# Redesigning a minibinder against a DUF4287 domain-containing protein

The target is a DUF4287 domain-containing protein.

Target: MKGLKRRENMTYKAYIDNIKAKTGKGPEYFQKLAKQKGLEKHAELLSWLKSDCGLGYGHANAIILYIKDPELARKKLAEDTKREKDRK

Starting binder: SNNLSASEEMTLEMMEIAFNKMPDVRRELLKLIKDSGVTDPEVIVEVFLKHREEFVSAIMNEDELRIIELFKKYLIKEGILPQ

Folding the sequences together gives this model.
């Protein structure tokens, strides 16, 4: 496991909340804009979100998950919301 | 076999791009495959897809160590790697 990095464990909801705080836009905004631009492939979306929208790799992938696998994104958001409430 | 759902295909695109961006992960995964004696690469793909919730989180976080830990965990559970 030589040279592998350990990173902080951010939840999916934390990525989405950070995007809203930083850009003032929710993932539905980026979904609509991607559709208008005709961007479908993961690599196209990732490049656009990083280069043109100023998002980091993890944040860009959070948007792409919302666009391409909304059922999983919804599930993760629901689970993360429940954990935040249960934390108290 | 050669027919993937749209969701599975999108998930595999994420895995492919992640491994291209994380050469240390790619190297360690190839080493893990070699050490395991697995001859069918679809075993690795199946582990990824079956546990995609955890893998997607690790990829999003760029937690390279976690990605390899997950592959080891599930290859052990499948009986492909010894404990």
């Amino acid at each position: 496991m030589k040279g592998l990095k350990r990173r902080e464990n951010m939840t999916y909801k934390a990525y989405i909340d950070n995007i809203k705080a930083k850009t003032g836009k929710g993932p539905e905004y980026f979904q609509k804009l991607a559709k208008q631009k005709g961007l479908e492939k993961h690599a196209e979306l990732l490049s656009w979100l990083k280069s043109d929208c100023g998002l980091g790799y993890g944040h860009a992938n959070a948007i792409i998950l919302y666009i391409k696998d909304p059922e999983l994104a919804r599930k993760k958001l629901a689970e993360d919301t429940k954990r935040e409430k249960d934390r108290k | 076999s050669n027919n993937l759902s749209a969701s599975e295909e999108m998930t595999l695109e994420m895995m492919e791009i992640a491994f291209n961006k994380m050469p240390d992960v790619r190297r360690e995964l190839l080493k893990l495959i070699k050490d395991s004696g697995v001859t069918d690469p679809e075993v690795i793909v199946e582990v990824f897809l079956k546990h995609r919730e955890e893998f997607v989180s690790a990829i999003m976080n760029e937690d390279e160590l976690r990605i390899i830990e997950l592959f080891k965990k599930y290859l052990i559970k499948e009986g492909i790697l010894p404990q």

The structures and binding effects described here are all computed, best read as reasonable guesses from a structure prediction model, with nothing measured.

## M14->F/E64->Y

M14 lay on the binder's helix 1 and E64 on its helix 4. With both changed, computed binding went down sharply, and the starting binder remained the parent, the design that later variants build on. In the parent, M14 packed against the target's H42. E64 packed on the target's L4 and K5, and both its side chain and its backbone hydrogen-bonded to the backbone of K5. The model placed neither new side chain reliably. Tyrosine lacks glutamate's negative charge, which may have mattered beside a lysine, but the two changes were never separated.

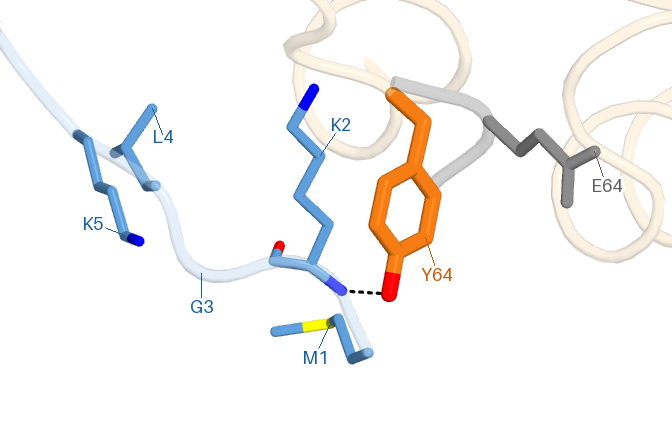
E64->Y beside the target's M1, K2, G3, L4 and K5, with the old side chain in gray, the new one in orange and the target in blue. Only one of the repeated predictions is pictured each time, with dashes for its possible hydrogen bonds; only those that persist from model to model count as bonds in the text.

## E13->D/I17->M

Both positions were on helix 1. This variant was a far poorer predicted binder, so the parent stayed. D13 kept what E13 had: packing on the target's H42 and a salt bridge with its K68. M17 moved from H42 and A43 to L46. On helix 3, R52 lost its salt bridge with the target's D69, and E53 lost its packing on K75 and its backbone hydrogen bond to K76. Those distant losses, more than anything at the changed positions, may explain the drop.

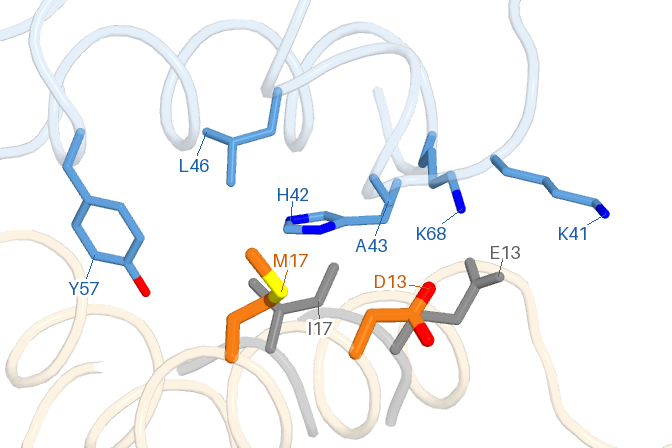
I17->M and E13->D, with the target's K41, H42, A43, L46, Y57 and K68.

## M10->W/M60->Y

M10 sat on helix 1 and M60 on helix 3. Together the changes made the binder much less likely to bind, by the model, and the parent was kept. W10 did reach further than M10, which had packed only on the target's K68: it also packed on H42, I64, L65 and D69, and hydrogen-bonded to H42. Y60 held on to Y12 and Y15, including the backbone hydrogen bond to Y15, but lost the packing on G58, N61 and A62. Tyrosine is bulkier and more polar than methionine, so it may have suited that pocket less well.

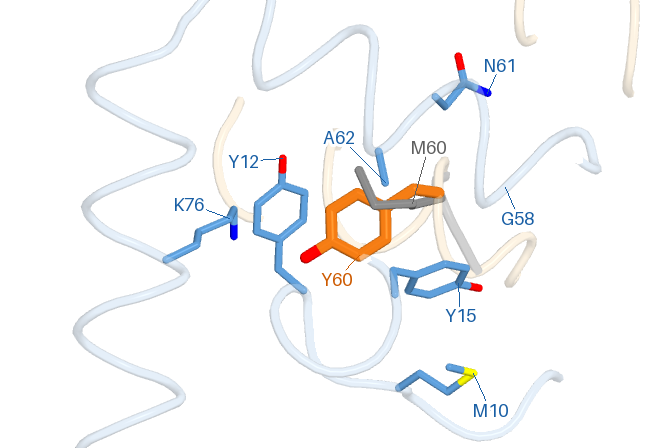
M60->Y, with the target's M10, Y12, Y15, G58, N61, A62 and K76.

## T11->D/E53->R

T11, on helix 1, had no steady contact with the target; E53, on helix 3, had several. The variant's computed binding dropped steeply, leaving the parent in place. E53 had packed on the target's L72 and K75, formed a salt bridge with K75 and made a backbone hydrogen bond to K76, although it also sat near the like-charged E79. Neither new side chain was placed with confidence. Arginine reverses the charge facing K75 and K76, and the resulting repulsion is a likely cost.

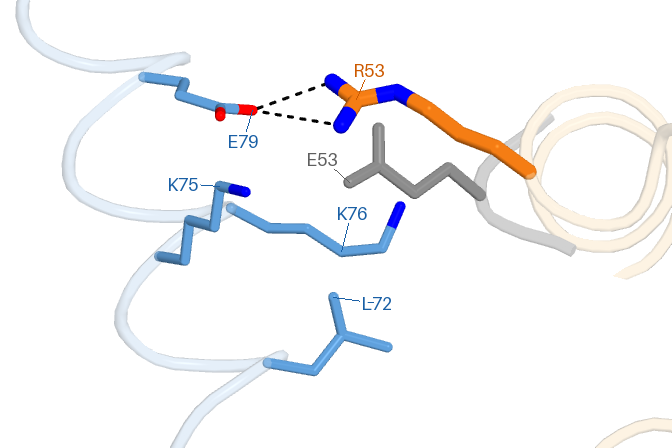
E53->R, with the target's L72, K75, K76 and E79.

## S7->N/I59->H

S7 was near the start of helix 1, and I59 on helix 3. The model made this a far poorer predicted binder, and the parent did not change. Locally, nothing was lost: N7 kept the hydrogen bond to the target's D69 and also packed on it, while H59 still packed on Y57 and gained a hydrogen bond to it. Elsewhere, K21 lost its packing on Y57 and I17 its packing on A43. These contacts do not account for so large a fall. Histidine is more polar than isoleucine, which may have counted against it on this surface.

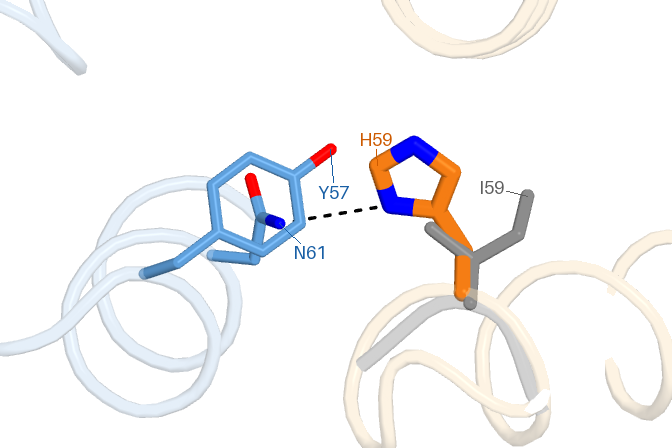
I59->H, with the target's Y57 and N61.

## K21->E/I68->M

K21 was on helix 1 and I68 on helix 4. This variant was a better predicted binder, so it became the parent, carrying E21 and M68 forward. K21 had packed on the target's Y57 but sat close to K50, another positive charge. E21 showed no steady contact in its place. M68 packed on M1 and L4, just as I68 had. Relief from the repulsion at K50 is a plausible reason for the gain, though the share due to M68 is unknown.

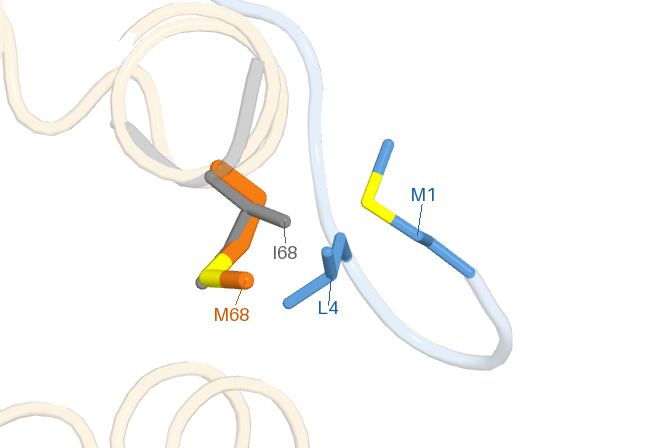
I68->M, with the target's M1 and L4.

## E53->H/R66->S

Helix 3 position 53 came up again, this time with R66 on helix 4. Computed binding went down a long way, and the parent stood. H53 kept the packing on the target's L72 and K75 and the backbone hydrogen bond to K76, but the salt bridge with K75 was gone. S66 gained a hydrogen bond to R6, which R66 had only grazed. Losing the negative charge opposite K75 probably hurt, though R66->S could have contributed.

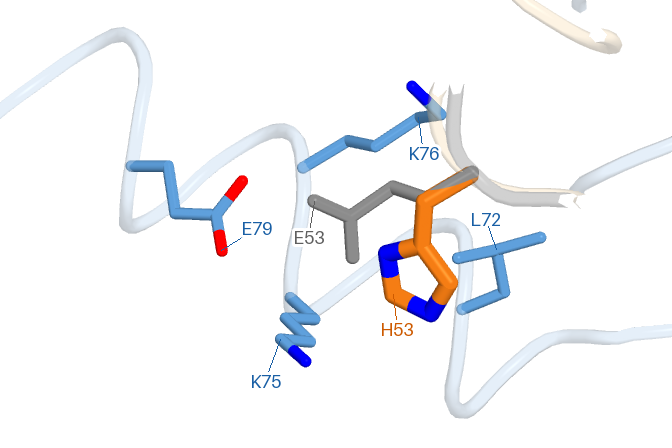
E53->H, with the target's L72, K75, K76 and E79.

## M14->T/A18->L

Both changes fell on helix 1. The variant was much less likely to bind, by the model, and was not carried forward. In the parent, M14 packed on the target's H42 and N61; T14 made only light contact with H42. A18 had brushed Y57, and L18 held no steady contact. M60 also lost its packing on G58. Threonine is shorter and less greasy than methionine, so it may have left this part of the interface poorly filled.

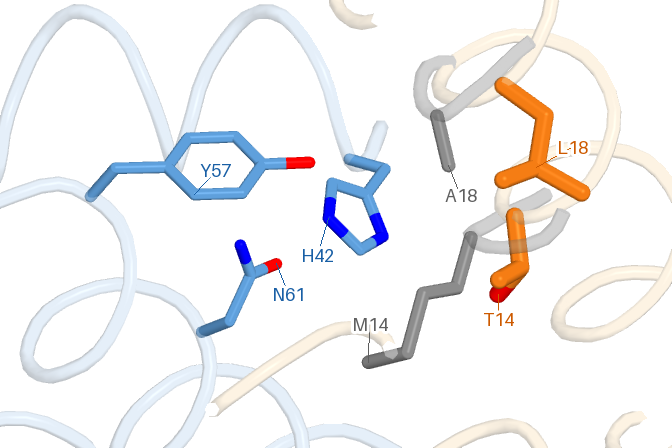
M14->T and A18->L, with the target's H42, Y57 and N61.

## V45->P/V56->I

These two positions were on helix 3. The result was a better predicted binder, and P45 and I56 passed into the new parent. The contacts do not explain why. Position 45 had no steady contact with the target before or after. V56 had packed on the target's L65, whereas I56 touched L65 and L72 only lightly. Two bonds to K76 also disappeared: the one from E53's backbone and the one from S57. The benefit may lie within the binder itself, but the contacts cannot show that.

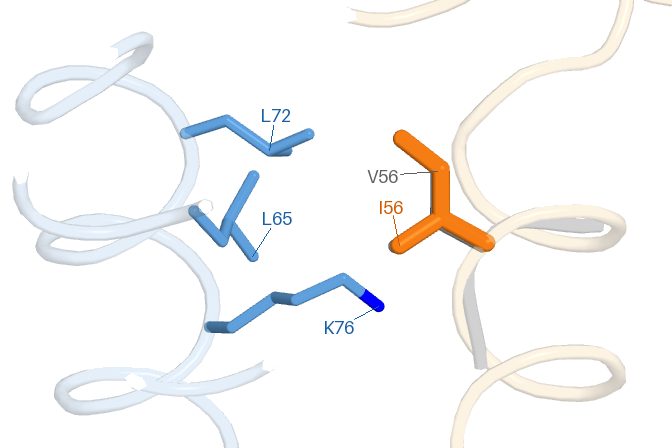
V56->I, with the target's L65, L72 and K76.

## V25->M/E62->W

V25 was on helix 2, and E62 in the loop before helix 4. Computed binding fell heavily, so the parent was retained. M25 grazed the target's L4 much as V25 had, and W62 still packed on Y57. Nearby, D63 lost its packing on R7, while E64 and L65 lost theirs on K5. Tryptophan supplies aromatic surface but no negative charge, a possible drawback so near the target's basic R6 and R7.

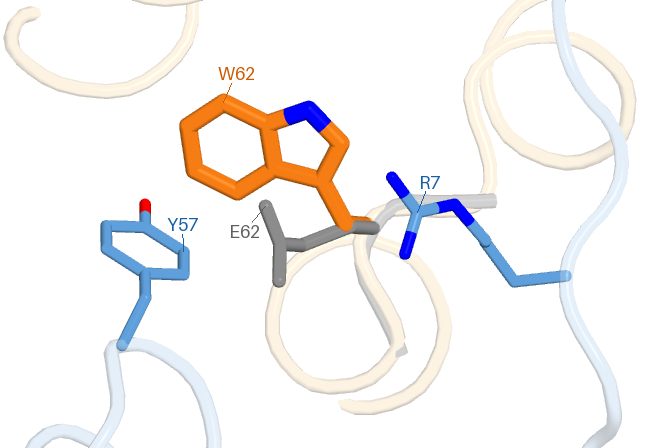
E62->W, with the target's R7 and Y57.

## R27->Q/D63->W

R27 was on helix 2 and D63 in the same loop as E62. Together these changes gave a far poorer predicted binder, and the parent held. The side chain of R27 had hydrogen-bonded to the backbone of the target's K2; D63 had packed on R6 and R7 and formed a salt bridge with R6. The model gave no dependable position for either replacement. Tryptophan cannot form that salt bridge, which is a likely part of the loss.

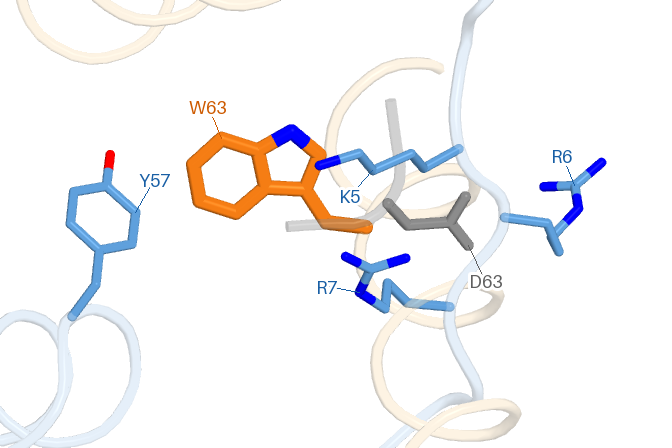
D63->W laid onto the parent's pose, with the target's K5, R6, R7 and Y57.

## I56->L/E64->P

I56 was on helix 3 and E64 on helix 4. By the model, this pair was much less likely to bind, and the parent went on unchanged. I56 had touched the target's L65 and L72 only lightly. E64 did far more, packing on L4 and K5 and bonding to the backbone of K5 through both side chain and backbone. Neither replacement could be placed reliably. Proline brings no charge to face K5, which may have added to the fall.

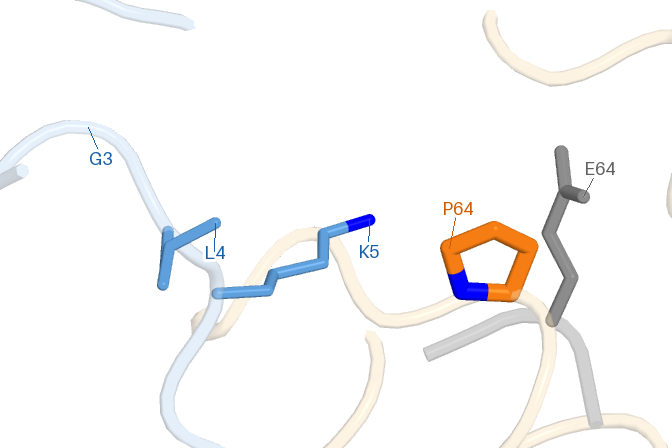
E64->P, with the target's G3, L4 and K5.

## M14->I/E28->G

M14, on helix 1, packed on the target's H42 and N61; E28, on helix 2, packed on L4. Changing both sent computed binding sharply down, and the parent remained. The new side chains had no trustworthy placement, so their contacts cannot be compared. Glycine has no side chain to cover L4, which may have cost something, but the effect of isoleucine at 14 cannot be separated from it.

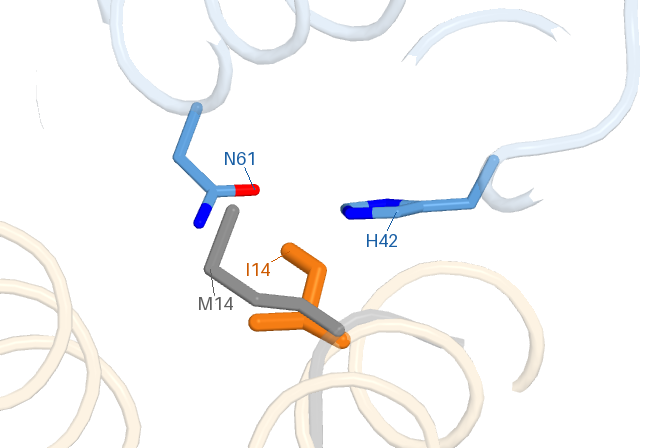
M14->I, with the target's H42 and N61.

## E62->F/E69->R

E62 was in the loop and E69 on helix 4. The variant proved a far poorer predicted binder, so neither change was kept. E62 had packed on the target's Y57, and E69 had formed a salt bridge with R6. Neither new residue was confidently placed. Arginine at 69 would set a positive charge against R6 where there had been an attraction, a likely source of trouble, although F62 may have shared in it.

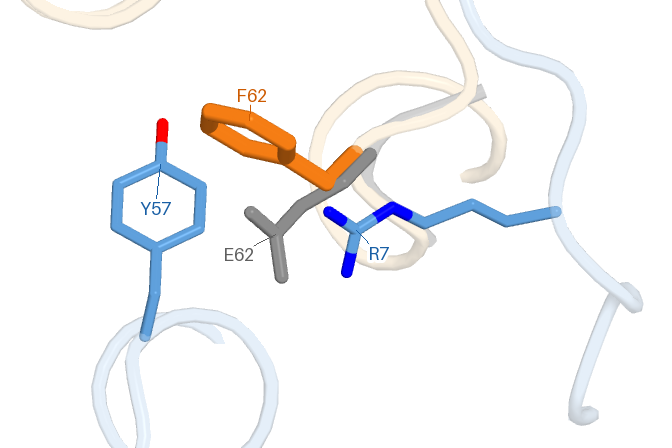
E62->F, with the target's R7 and Y57.

## E28->L/E53->K

This variant paired helix 2 position 28 with helix 3 position 53. It was much less likely to bind, by the model, and the parent was kept. L28 packed on the target's L4, as E28 had. K53 still packed on L72, gained a backbone hydrogen bond to K76 and exchanged the salt bridge with K75 for one with E79. That exchange did not rescue the design, perhaps because lysine also brings a positive charge close to K75 and K76.

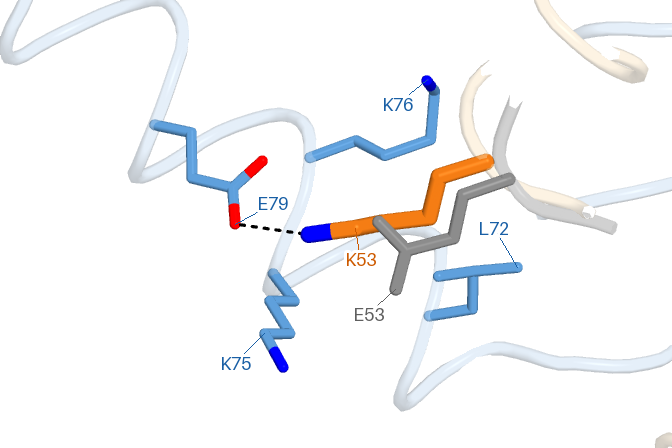
E53->K, with the target's L72, K75, K76 and E79.

## E21->Q/E64->R

E21 was on helix 1 and E64 on helix 4. With both changed, computed binding went far down, and the parent stayed. Q21 still packed on the target's Y57. R64 kept its packing on L4 and the backbone pairing with K5, but lost the packing on K5 and the side-chain bond to K5's backbone, and it came close to the like-charged R7. Repulsion there is a reasonable suspect, with the loss of charge at 21 another possibility.

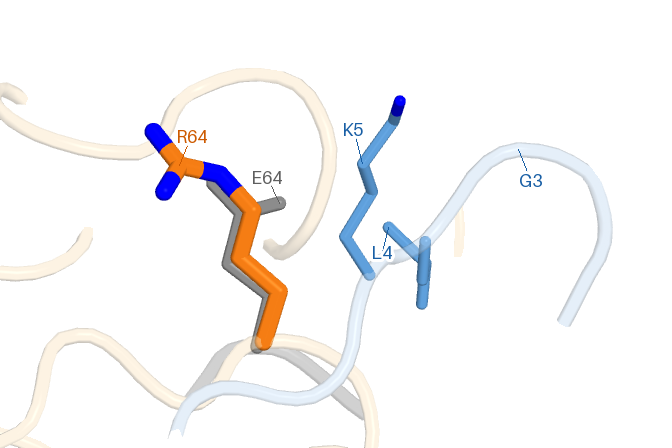
E64->R, with the target's G3, L4 and K5.

## I17->T/I59->V

I17 was on helix 1 and I59 on helix 3. This was a better predicted binder, so T17 and V59 entered the parent. T17 packed on the target's H42 and L46, where I17 had packed on H42 and A43. V59 stayed packed on Y57. A18 gained a backbone hydrogen bond to Y57, and S57 a hydrogen bond to K76. Both new side chains are smaller than isoleucine, which may have allowed a better fit, but their effects were not separated.

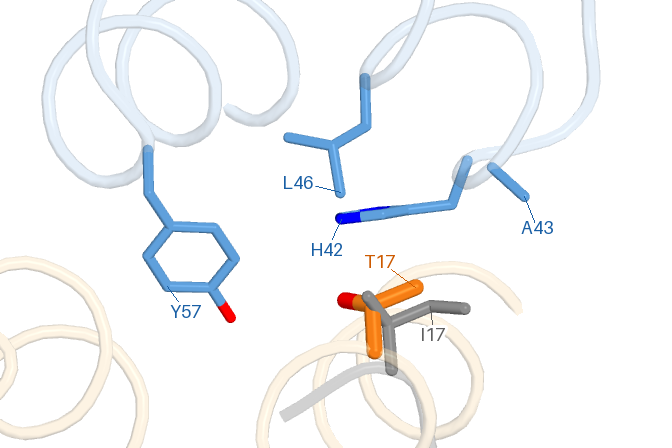
I17->T, with the target's H42, A43, L46 and Y57.

## E28->I/K72->V

E28 was on helix 2 and K72 on helix 4. Computed binding was essentially unchanged, and the parent was kept. I28 packed on the target's L4, as E28 had, while V72 lost K72's packing on M1. S7 also lost its hydrogen bond to D69, and the side chain of E13 its bond to the backbone of H42. These contacts may be worth little in the model, or their loss may have been offset.

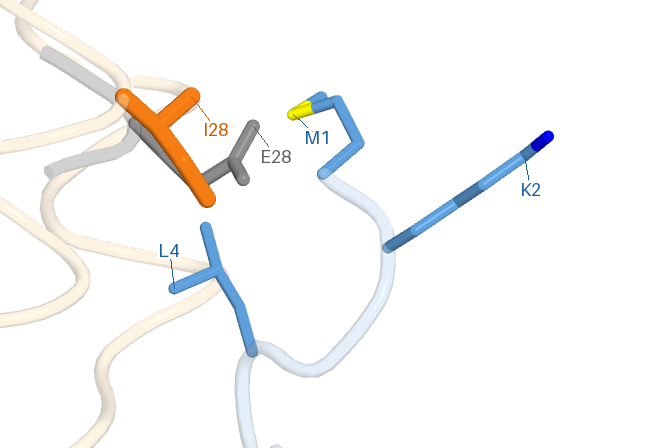
E28->I, with the target's M1, K2 and L4.

## The final design

The best design was the I17->T/I59->V variant, which also carried K21->E, I68->M, V45->P and V56->I. It was a far better predicted binder than the starting design.

Final binder: SNNLSASEEMTLEMMETAFNEMPDVRRELLKLIKDSGVTDPEVIPEVFLKHREEFISAVMNEDELRIMELFKKYLIKEGILPQ

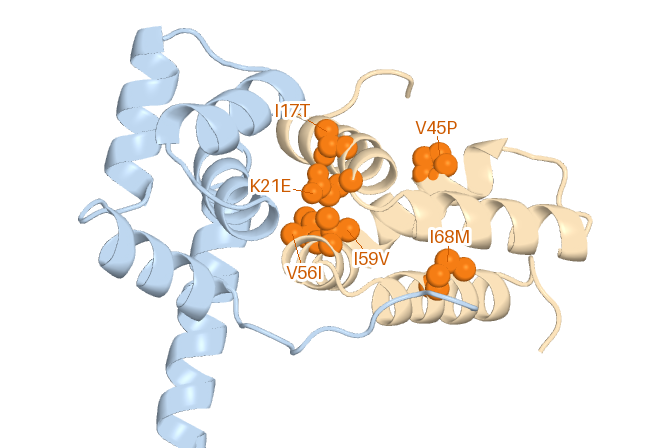
The whole final complex, with the target in pale blue, the binder in pale orange and the side chains that differ from the start as orange spheres.

## What this target wants from a binder

The predictions favor acidic side chains facing the target's basic patches. E64, D63 and E69 meet K5, R6 and R7, and E53 meets K75 and K76. Every replacement tried at these four positions took away the negative charge, and every such variant fared far worse, though always alongside a second change. E62 fits the same pattern less certainly, since its main contact is packing on Y57. At position 21, glutamate is a sensible choice near K50, and the final model shows a salt bridge there.

Greasy side chains are favored elsewhere. M60 covers Y12, Y15, G58, N61 and A62, M14 rests on H42 and N61, and L65 and M68 cover M1 and L4. Phenylalanine, threonine and isoleucine all appeared at 14 in much poorer variants, so methionine is the safer choice, though none was tested alone. V59 suits Y57, and a small threonine at 17 is acceptable beside H42 and L46.

What to avoid, on these predictions, is positive charge facing K5, R6, R7, K75 or K76, and large aromatic side chains in place of the loop acids. Extra contacts are no guarantee either: W10 and H59 both gained some in variants that fared far worse. Position 28 looks more forgiving, since isoleucine there, together with K72->V, changed little.